# Nanobody Variants Against a Sulfolobales DNA-Binding Protein

The target is a DNA-binding protein from Sulfolobales.

Target sequence: MSKDEKEEEKKVDVKSLVNIIPPASSLKKSKAPPKEKRVKMKKRPDVDQGIILISSKLATELGISDEAEVSVKGKRAKFKVIIQDGLPDTEIYGNDADMIKLGLEDNSTVSVRASK

Starting nanobody, numbered sequentially rather than by an antibody scheme: EVQLVESGGGVVQPGGSLRLSCAASGFTFSSYTMYWYRQAAGIERELIASISSSGSTKYVDSVKGRFTISRDNSENTMYLQMNSLRAEDTGLYYCAKLGLRNGDLPLPRPSYLYWGQGTLVTVSS

The two are predicted to dock like this:
Amino acid sequence: MSKDEKEEEKKVDVKSLVNIIPPASSLKKSKAPPKEKRVKMKKRPDVDQGIILISSKLATELGISDEAEVSVKGKRAKFKVIIQDGLPDTEIYGNDADMIKLGLEDNSTVSVRASK
Amino acid sequence: EVQLVESGGGVVQPGGSLRLSCAASGFTFSSYTMYWYRQAAGIERELIASISSSGSTKYVDSVKGRFTISRDNSENTMYLQMNSLRAEDTGLYYCAKLGLRNGDLPLPRPSYLYWGQGTLVTVSS
Repeated sequence: MSKDEKEEEKKVDVKSLVNIIPPASSLKKSKAPPKEKRVKMKKRPDVDQGIILISSKLATELGISDEAEVSVKGKRAKFKVIIQDGLPDTEIYGNDADMIKLGLEDNSTVSVRASK
Repeated sequence: EVQLVESGGGVVQPGGSLRLSCAASGFTFSSYTMYWYRQAAGIERELIASISSSGSTKYVDSVKGRFTISRDNSENTMYLQMNSLRAEDTGLYYCAKLGLRNGDLPLPRPSYLYWGQGTLVTVSS
């Protein structure tokens, strides 16, 4: 693993800092919950199981680098993330089998957030 | 189930040669970019070579001219021919697979990859 992966692009997470009101309790790993966004999840045959494809804009907005959590109707799953430029920031893309496991049809609405 | 099994590692003297293999299963091998990484003791894994689904190759400067990556899609196997080996080539060598079919990413983030278990190469006199 490279050093660049360990930095996790921390420079891009400035937006979430303004929502932290009680700072004193944040010295541990128990920080404020990651931002969530409702997006459309679409199937892509070229995305492997266990992976979602997201835009760089969406990744920056939600502080996502390597892993994200997708939730719908009480089901949650963690996915490795591949980030690509030029994708809409209102959509994420996944494998058919993963979407079936979440009970999703193509173009279903889900919530996505950084996993850690 | 994706499996990547490296083999061909061993002990060799400086100036020697080794050929590594990565046997792949559980996916359409011919459609994926594949990678060799290595990890010396106390150092993070470093990319050393990539080969796209179309056969296009890339190398880091430290191995260029000495190492050759190749693939045999009929055998679902990737190779690394290592010539003119040096002590600094010692390390654990990993096969890796991109998680995006038909992706052409010669410089991927490691988080985009599926990994084998590695094969050890020791270059010592």

All structures and outcomes described here are computed predictions, and none has been measured experimentally.

## 1. Ser111Asp

Replacing Ser111 in the binder's CDR3 with aspartate reduces predicted binding. The serine rests against Asp66, in a target loop, and hydrogen bonds to it. Aspartate loses that bond and brings two negative charges together, while the salt bridge from binder Arg109 to the same target residue also disappears. Charge repulsion is the likely cause, and the starting design remains the current lead.

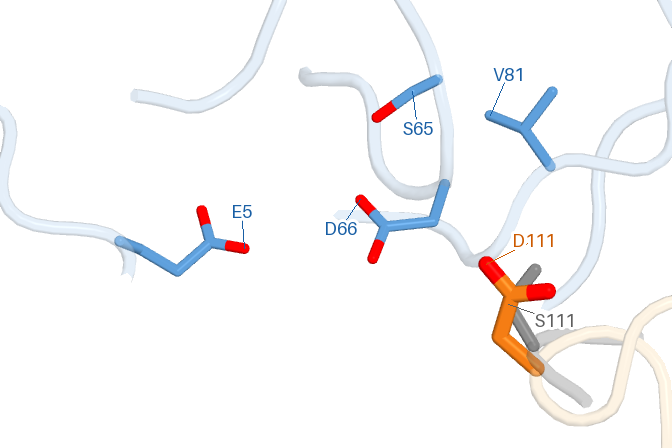
Ser111Asp is shown with the old side chain in gray, the new one in orange, and target residues including Ser65, Asp66 and Val81 in blue. In every panel, a dashed line is a polar contact in that particular model; a bond that most other predictions lack is treated as absent in the text.

## 2. Gly103Gln

The CDR3 mutant Gly103Gln is predicted to bind more tightly. Glycine makes no lasting contact with the target, whereas glutamine reaches just far enough to brush target Asp46 and Gln84. A long, neutral, polar side chain plausibly suits these polar neighbors, although such light contact explains the gain only in part. This mutant becomes the current lead.

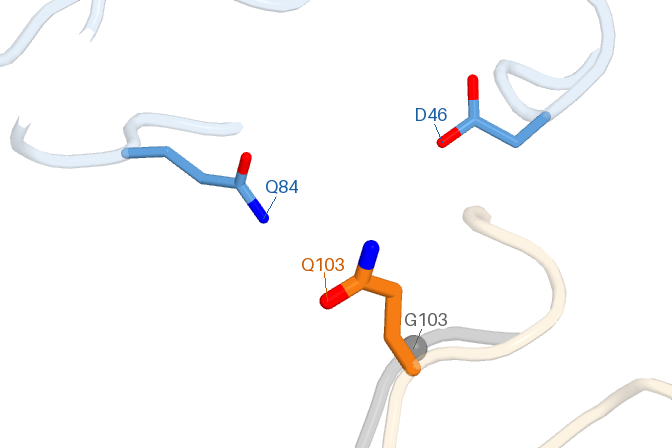
Gly103Gln is shown beside target Asp46 and Gln84.

## 3. Tyr114Pro

Tyr114Pro, at the end of CDR3, is expected to reduce affinity sharply. In the current lead, the tyrosine lies against target Asp48 and Ile51 and hydrogen bonds to the backbone of Gln49. Proline keeps none of these contacts, and the binder shifts on the target. Binder Arg109 loses its salt bridge to target Asp66, binder Ser111 no longer rests against that aspartate, and binder Tyr112 loses its bond to the target's Ile83 backbone. Such widespread changes suggest that proline's rigid backbone distorts the loop.

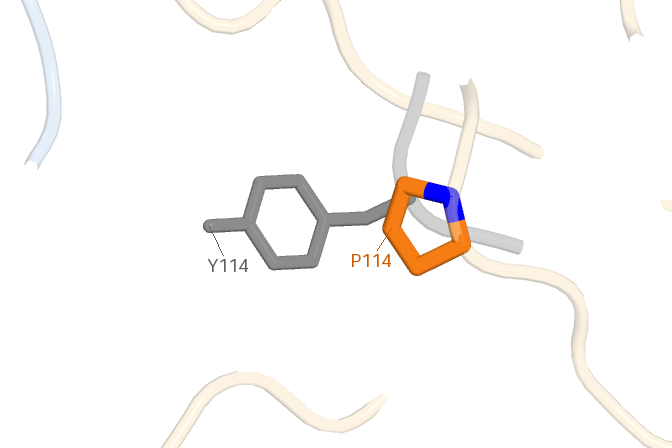
Tyr114Pro is shown with the previous binder overlaid on the new pose and no target residue near enough to draw.

## 4. Tyr32His

With Tyr32His in CDR1, the nanobody is predicted to bind more weakly. Tyrosine both hydrogen bonds to target Asp48 and presses against it. Histidine preserves a hydrogen bond, but its smaller ring loses the packing, which suggests that the polar contact is only part of what tyrosine contributes.

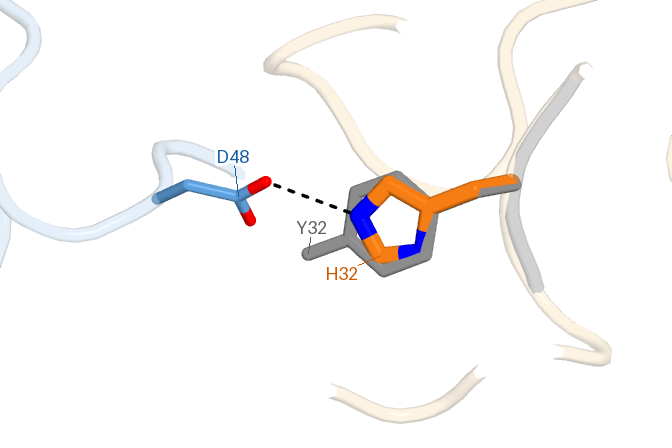
Tyr32His is shown near target Asp48, with the previous binder overlaid on the new pose.

## 5. Ser111Arg

The Ser111Arg mutant is expected to be a weaker binder than the current lead. Arginine stays in contact with target Asp66 and replaces the serine's hydrogen bond with a salt bridge, but binder Arg109 loses its own bridge to that residue. The two arginines may compete for one carboxylate. Since either charge at position 111 disrupts the Arg109 pairing, a small neutral residue seems to fit best.

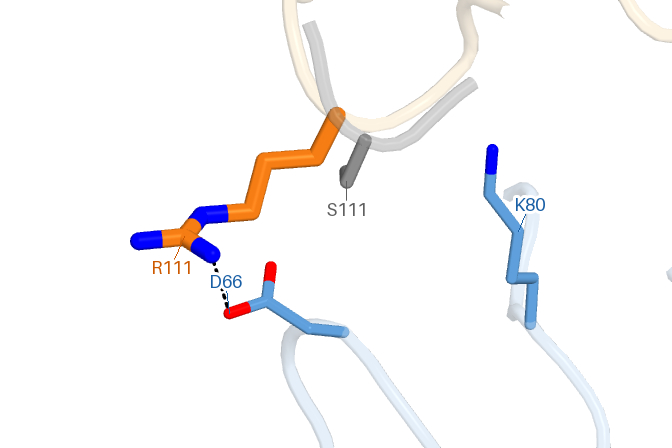
Ser111Arg is shown with target Asp66 and Lys80.

## 6. Tyr112Phe

Predicted binding is greatly reduced by Tyr112Phe in CDR3. The tyrosine lies along a target strand, touching Val81 and Ile82 and hydrogen bonding to the backbone of Ile83. Phenylalanine lacks only the hydroxyl, yet the mutant cannot be placed reliably on the target. The hydroxyl may be what holds the large ring in position against the strand.

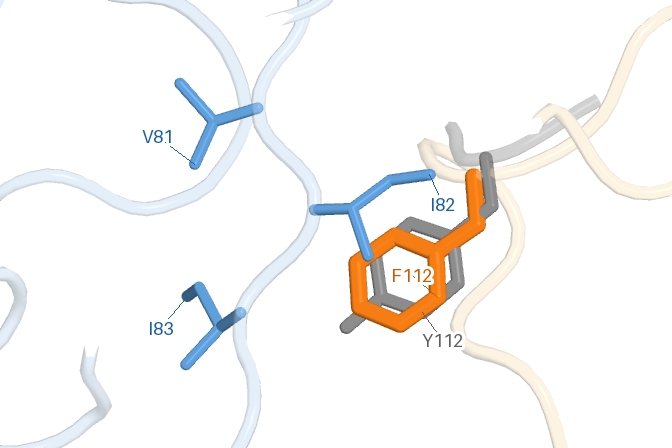
Tyr112Phe is shown alongside target Val81, Ile82 and Ile83.

## 7. Arg109Ser

The CDR3 substitution Arg109Ser gives a mutant predicted to bind far worse. Arginine forms a salt bridge with target Asp66, while the short, uncharged serine makes no persistent contact with the target. No other contact is seen to disappear, so this ion pair is probably one of the main supports of the interface.

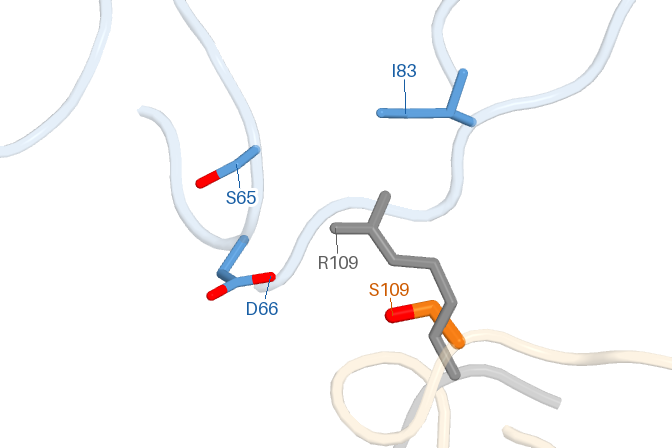
Arg109Ser is shown with target Ser65, Asp66 and Ile83.

## 8. Leu100His

Leu100His, also in CDR3, is expected to lower affinity substantially. Leucine sits against a hydrophobic patch formed by target Val47 and Ile82. With histidine, no dependable binding arrangement emerges. A flat, polar ring is presumably a poor match for these aliphatic side chains.

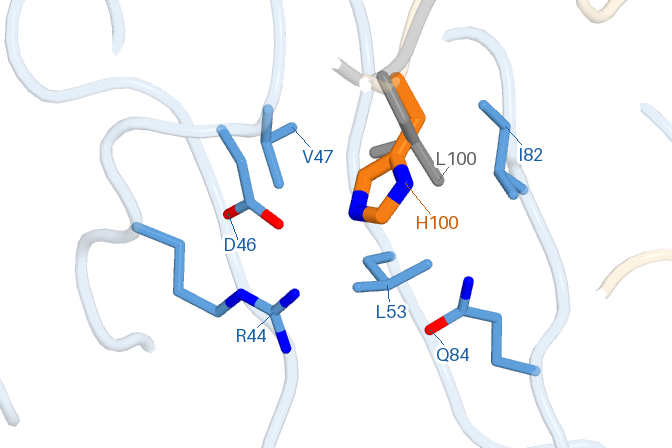
Leu100His is overlaid on the current lead's pose, among target residues including Val47, Leu53 and Ile82.

## 9. Tyr32Leu

Tyr32Leu is predicted to bind much more weakly. Leucine has neither an aromatic ring nor a polar group to reproduce the tyrosine's contacts with target Asp48, and the binder's placement becomes uncertain. Histidine, which keeps a hydrogen bond, costs less at this position. Together the two mutants suggest that both hydrogen bonding and ring packing contribute.

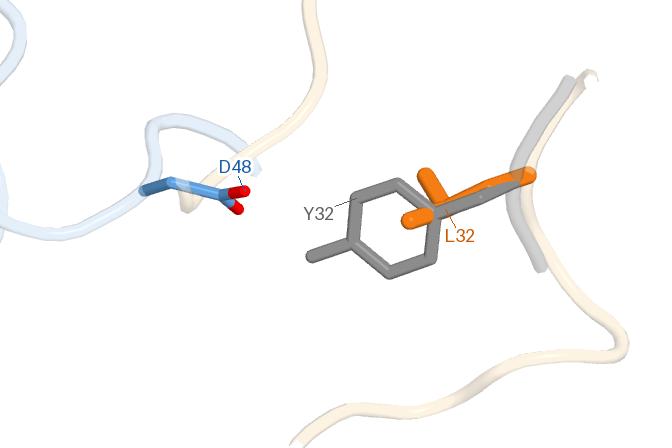
Tyr32Leu is overlaid on the current lead's pose, next to target Asp48.

## 10. Arg101Asn

Changing CDR3 residue Arg101 to asparagine greatly reduces predicted binding. The arginine lies against target Asp46, and the two residues share a hydrogen bond between their backbones. Asparagine could in principle keep that bond, but the mutant has no well-defined position on the target. The side chain therefore seems to matter, perhaps through its length or its positive charge near an acidic loop.

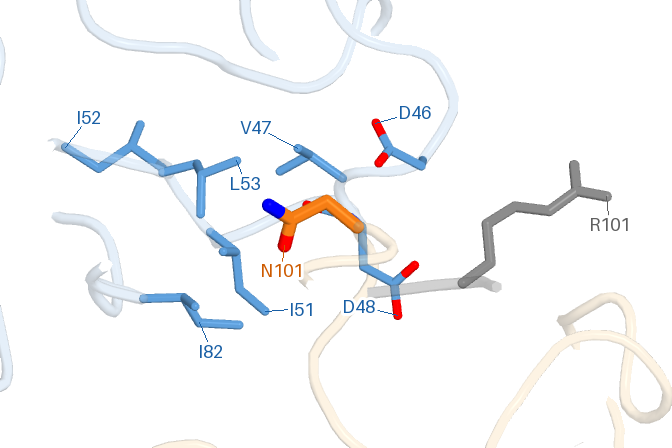
Arg101Asn is superimposed on the current lead's pose, with target residues including Asp46, Val47 and Asp48.

## 11. Arg101Leu

Arg101Leu is expected to make a far weaker binder. The modelled complex is too uncertain to show whether any of the arginine's contacts with target Asp46 survive. A hydrophobic side chain serves no better than a neutral amide, consistent with a need for arginine's charge or reach.

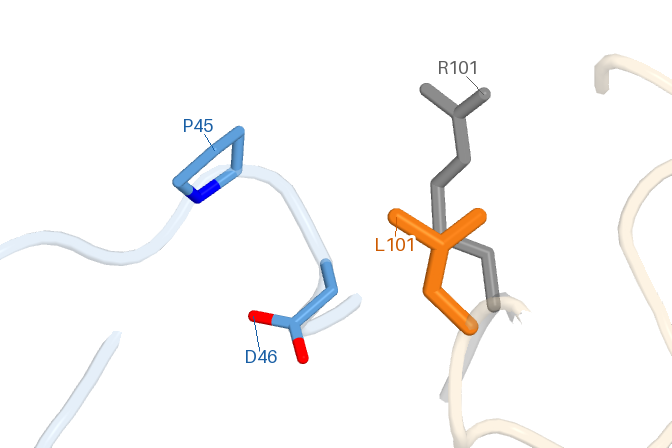
Arg101Leu is superimposed on the current lead's pose, beside target Pro45 and Asp46.

## 12. Leu100Trp

The Leu100Trp mutant is predicted to bind much worse. Whereas leucine fits against target Val47 and Ile82, tryptophan leaves the binder without a credible docked position. Its indole is largely hydrophobic but may be too bulky for the patch. Taken with histidine, it suggests that this site prefers a compact aliphatic group to a ring.

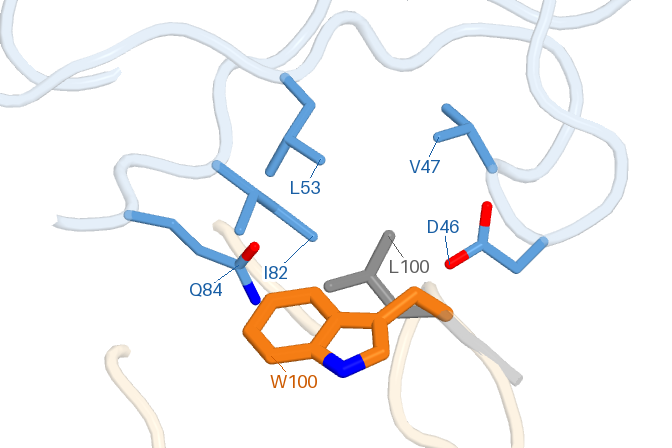
Leu100Trp is placed on the current lead's pose, near target residues including Val47, Leu53 and Ile82.

## 13. Tyr112Ala

Predicted binding is reduced with Tyr112Ala. Alanine still touches target Ile82 but gives up the contact with Val81 and the hydrogen bond to the Ile83 backbone. Nearby, binder Ser111 gains a bond to the backbone of target Val81, and binder Arg109 loses its salt bridge to target Asp66. The penalty is smaller than for phenylalanine, although both lack the hydroxyl. Alanine may leave room for a compensating adjustment that an unanchored ring prevents, but the contacts do not establish this.

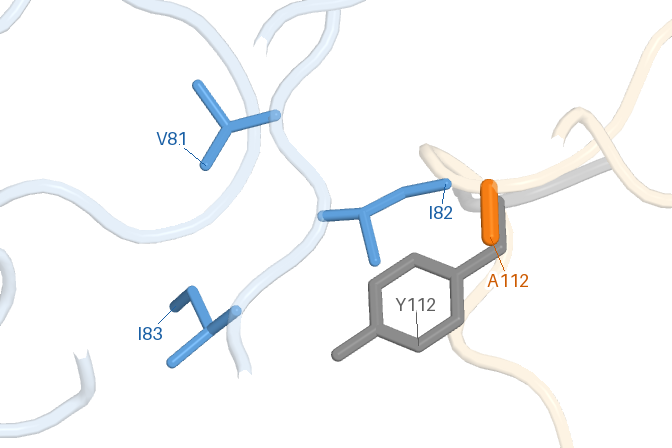
Tyr112Ala is shown against target Val81, Ile82 and Ile83.

## 14. Arg101Tyr

Arg101Tyr is expected to reduce affinity severely. In place of the arginine's defined contact with target Asp46, there is no trustworthy bound arrangement to inspect. Amide, aliphatic and aromatic replacements all fare badly here, and all are neutral. Loss of the positive charge is a simple shared explanation, although the arginine shows no salt bridge.

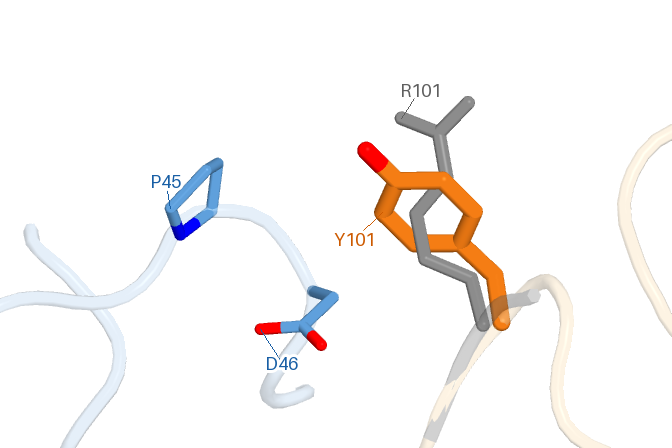
Arg101Tyr is placed on the current lead's pose, with target Pro45 and Asp46.

## 15. Leu100Ile

Predicted binding is improved by Leu100Ile. Isoleucine retains the leucine's contacts with target Val47 and Ile82 and extends them to Asp46 and Leu53. Its neighbors benefit too: binder Arg101 now hydrogen bonds to the backbone of target Pro45, and binder Gln103 to target Gln84.

The two side chains are the same size, but isoleucine branches closer to the backbone. That shape appears to fill the patch better and settle the surrounding loop, without the polarity of histidine or the bulk of tryptophan. The mutant, carrying both Ile100 and Gln103, becomes the current lead.

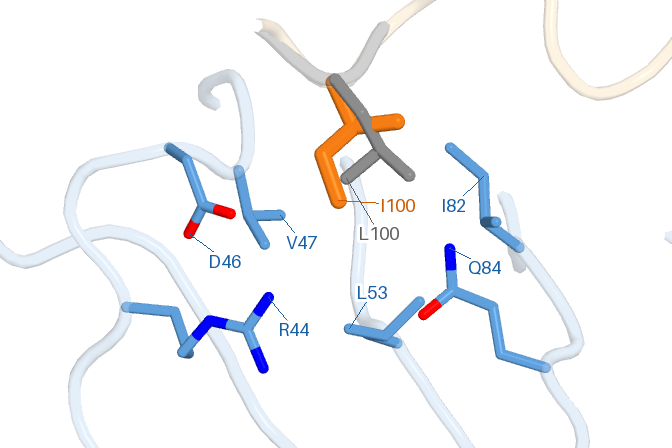
Leu100Ile is shown among target Arg44, Asp46, Val47, Leu53, Ile82 and Gln84.

## 16. Tyr114Lys

Tyr114Lys is expected to enhance affinity. In the current lead, the tyrosine has left its earlier partners and only grazes target Lys80. Lysine makes no sustained contact, and binder Leu113 loses its backbone hydrogen bond to target Lys80, so the contacts do not explain the gain. The result does support the idea that proline's penalty comes from its backbone more than from removal of the ring. Lys114 is carried forward in the current lead.

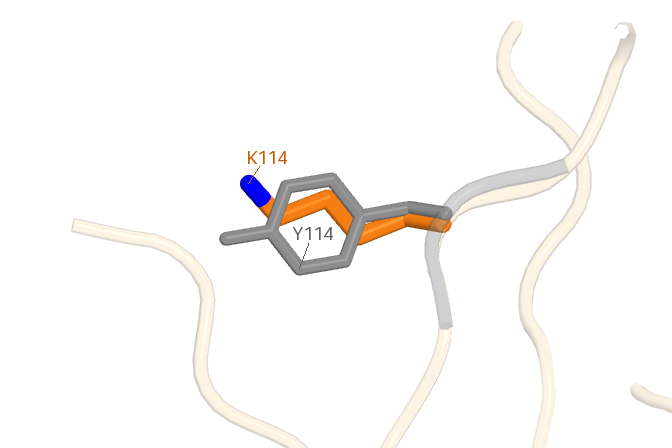
Tyr114Lys is shown with no target residue close enough to appear.

## 17. Gly99Leu

With Gly99Leu in CDR3, the nanobody is predicted to bind far more weakly. Glycine pairs with target Asp48 through a hydrogen bond between backbones. Leucine keeps this bond and adds contact with target Asp48 and Ile51, so the contacts alone do not account for the loss. The loop may need a conformation that glycine adopts easily, or a side chain may crowd the closely paired backbones.

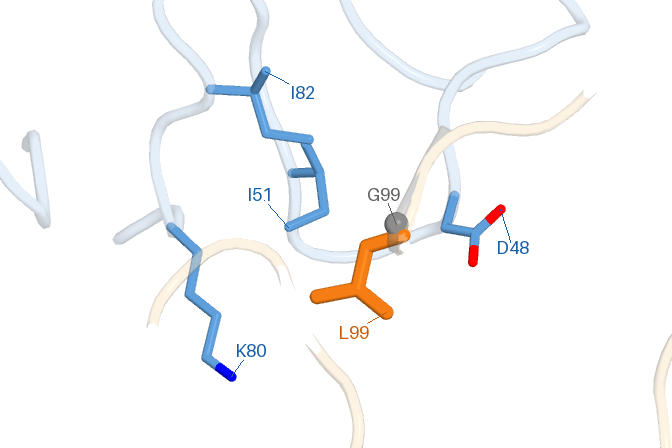
Gly99Leu is shown with target Asp48, Ile51, Lys80 and Ile82.

## 18. Gly99Arg

Gly99Arg is predicted to bind worse than the current lead. Arginine preserves the backbone bond to target Asp48, leans on Asp48 and Ile51, and adds a hydrogen bond to the target's Gln49 backbone, while the binder changes position. That movement or the extra bond may explain why it costs less than leucine. In both mutants, the added contacts apparently fail to repay the cost of accommodating a side chain.

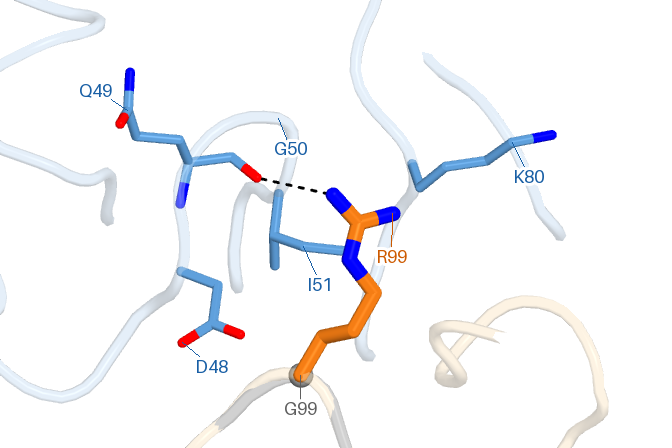
Gly99Arg is shown near target residues including Asp48, Gln49 and Ile51, with the previous binder overlaid on the new pose.

## The resulting design

The best design in the series is mutant 16, which combines Leu100Ile, Gly103Gln and Tyr114Lys. It is predicted to bind far more tightly than the starting nanobody, and its interface is modelled with confidence.

Final sequence: EVQLVESGGGVVQPGGSLRLSCAASGFTFSSYTMYWYRQAAGIERELIASISSSGSTKYVDSVKGRFTISRDNSENTMYLQMNSLRAEDTGLYYCAKLGIRNQDLPLPRPSYLKWGQGTLVTVSS

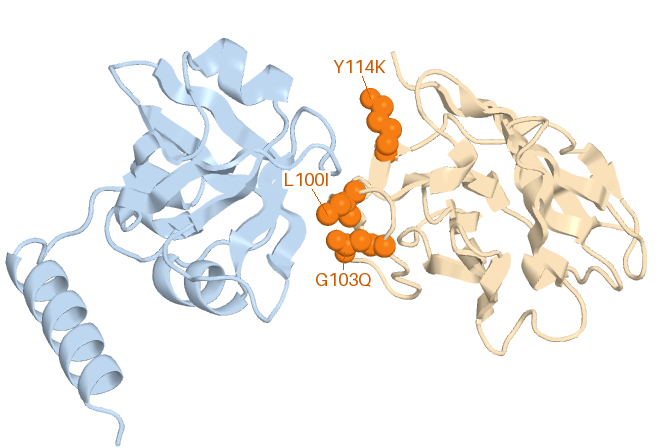
The whole complex is shown with the target in pale blue, the binder in pale orange, and the side chains introduced by Leu100Ile, Gly103Gln and Tyr114Lys as orange spheres.

## What this target wants from a binder

The predictions favor a binder that engages two acidic target loops and the hydrophobic surface beside them, mostly through CDR3. At the loop bearing target Asp46 and Asp48, binder Gly99 and Arg101 pair with the backbone, and each outranks every replacement tried. Target Asp48 also takes a hydrogen bond and ring contact from binder Tyr32, along with a salt bridge from binder Lys97, whose importance is untested. At target Asp66, the preferred partners are binder Arg109 for the salt bridge and the small, neutral Ser111 for a hydrogen bond.

On the patch formed by target Val47, Leu53 and Ile82, the predictions favor a medium-sized aliphatic residue at binder position 100, with isoleucine ahead of leucine. Binder Tyr112 supplies both a ring to lie along the target strand and a hydroxyl to reach its backbone, while binder Gln103 offers a polar partner to target Gln84. Binder position 114 needs no direct contact, and lysine is preferred there.

The predictions argue against bulk at binder position 99, rings at 100, neutral replacements at 101 or 109, either charge at 111, proline at 114, and loss of tyrosine at 32 or 112. They favor substitutions that refine the existing fit, since a new contact is no guarantee of better predicted binding, especially when it displaces an established salt bridge.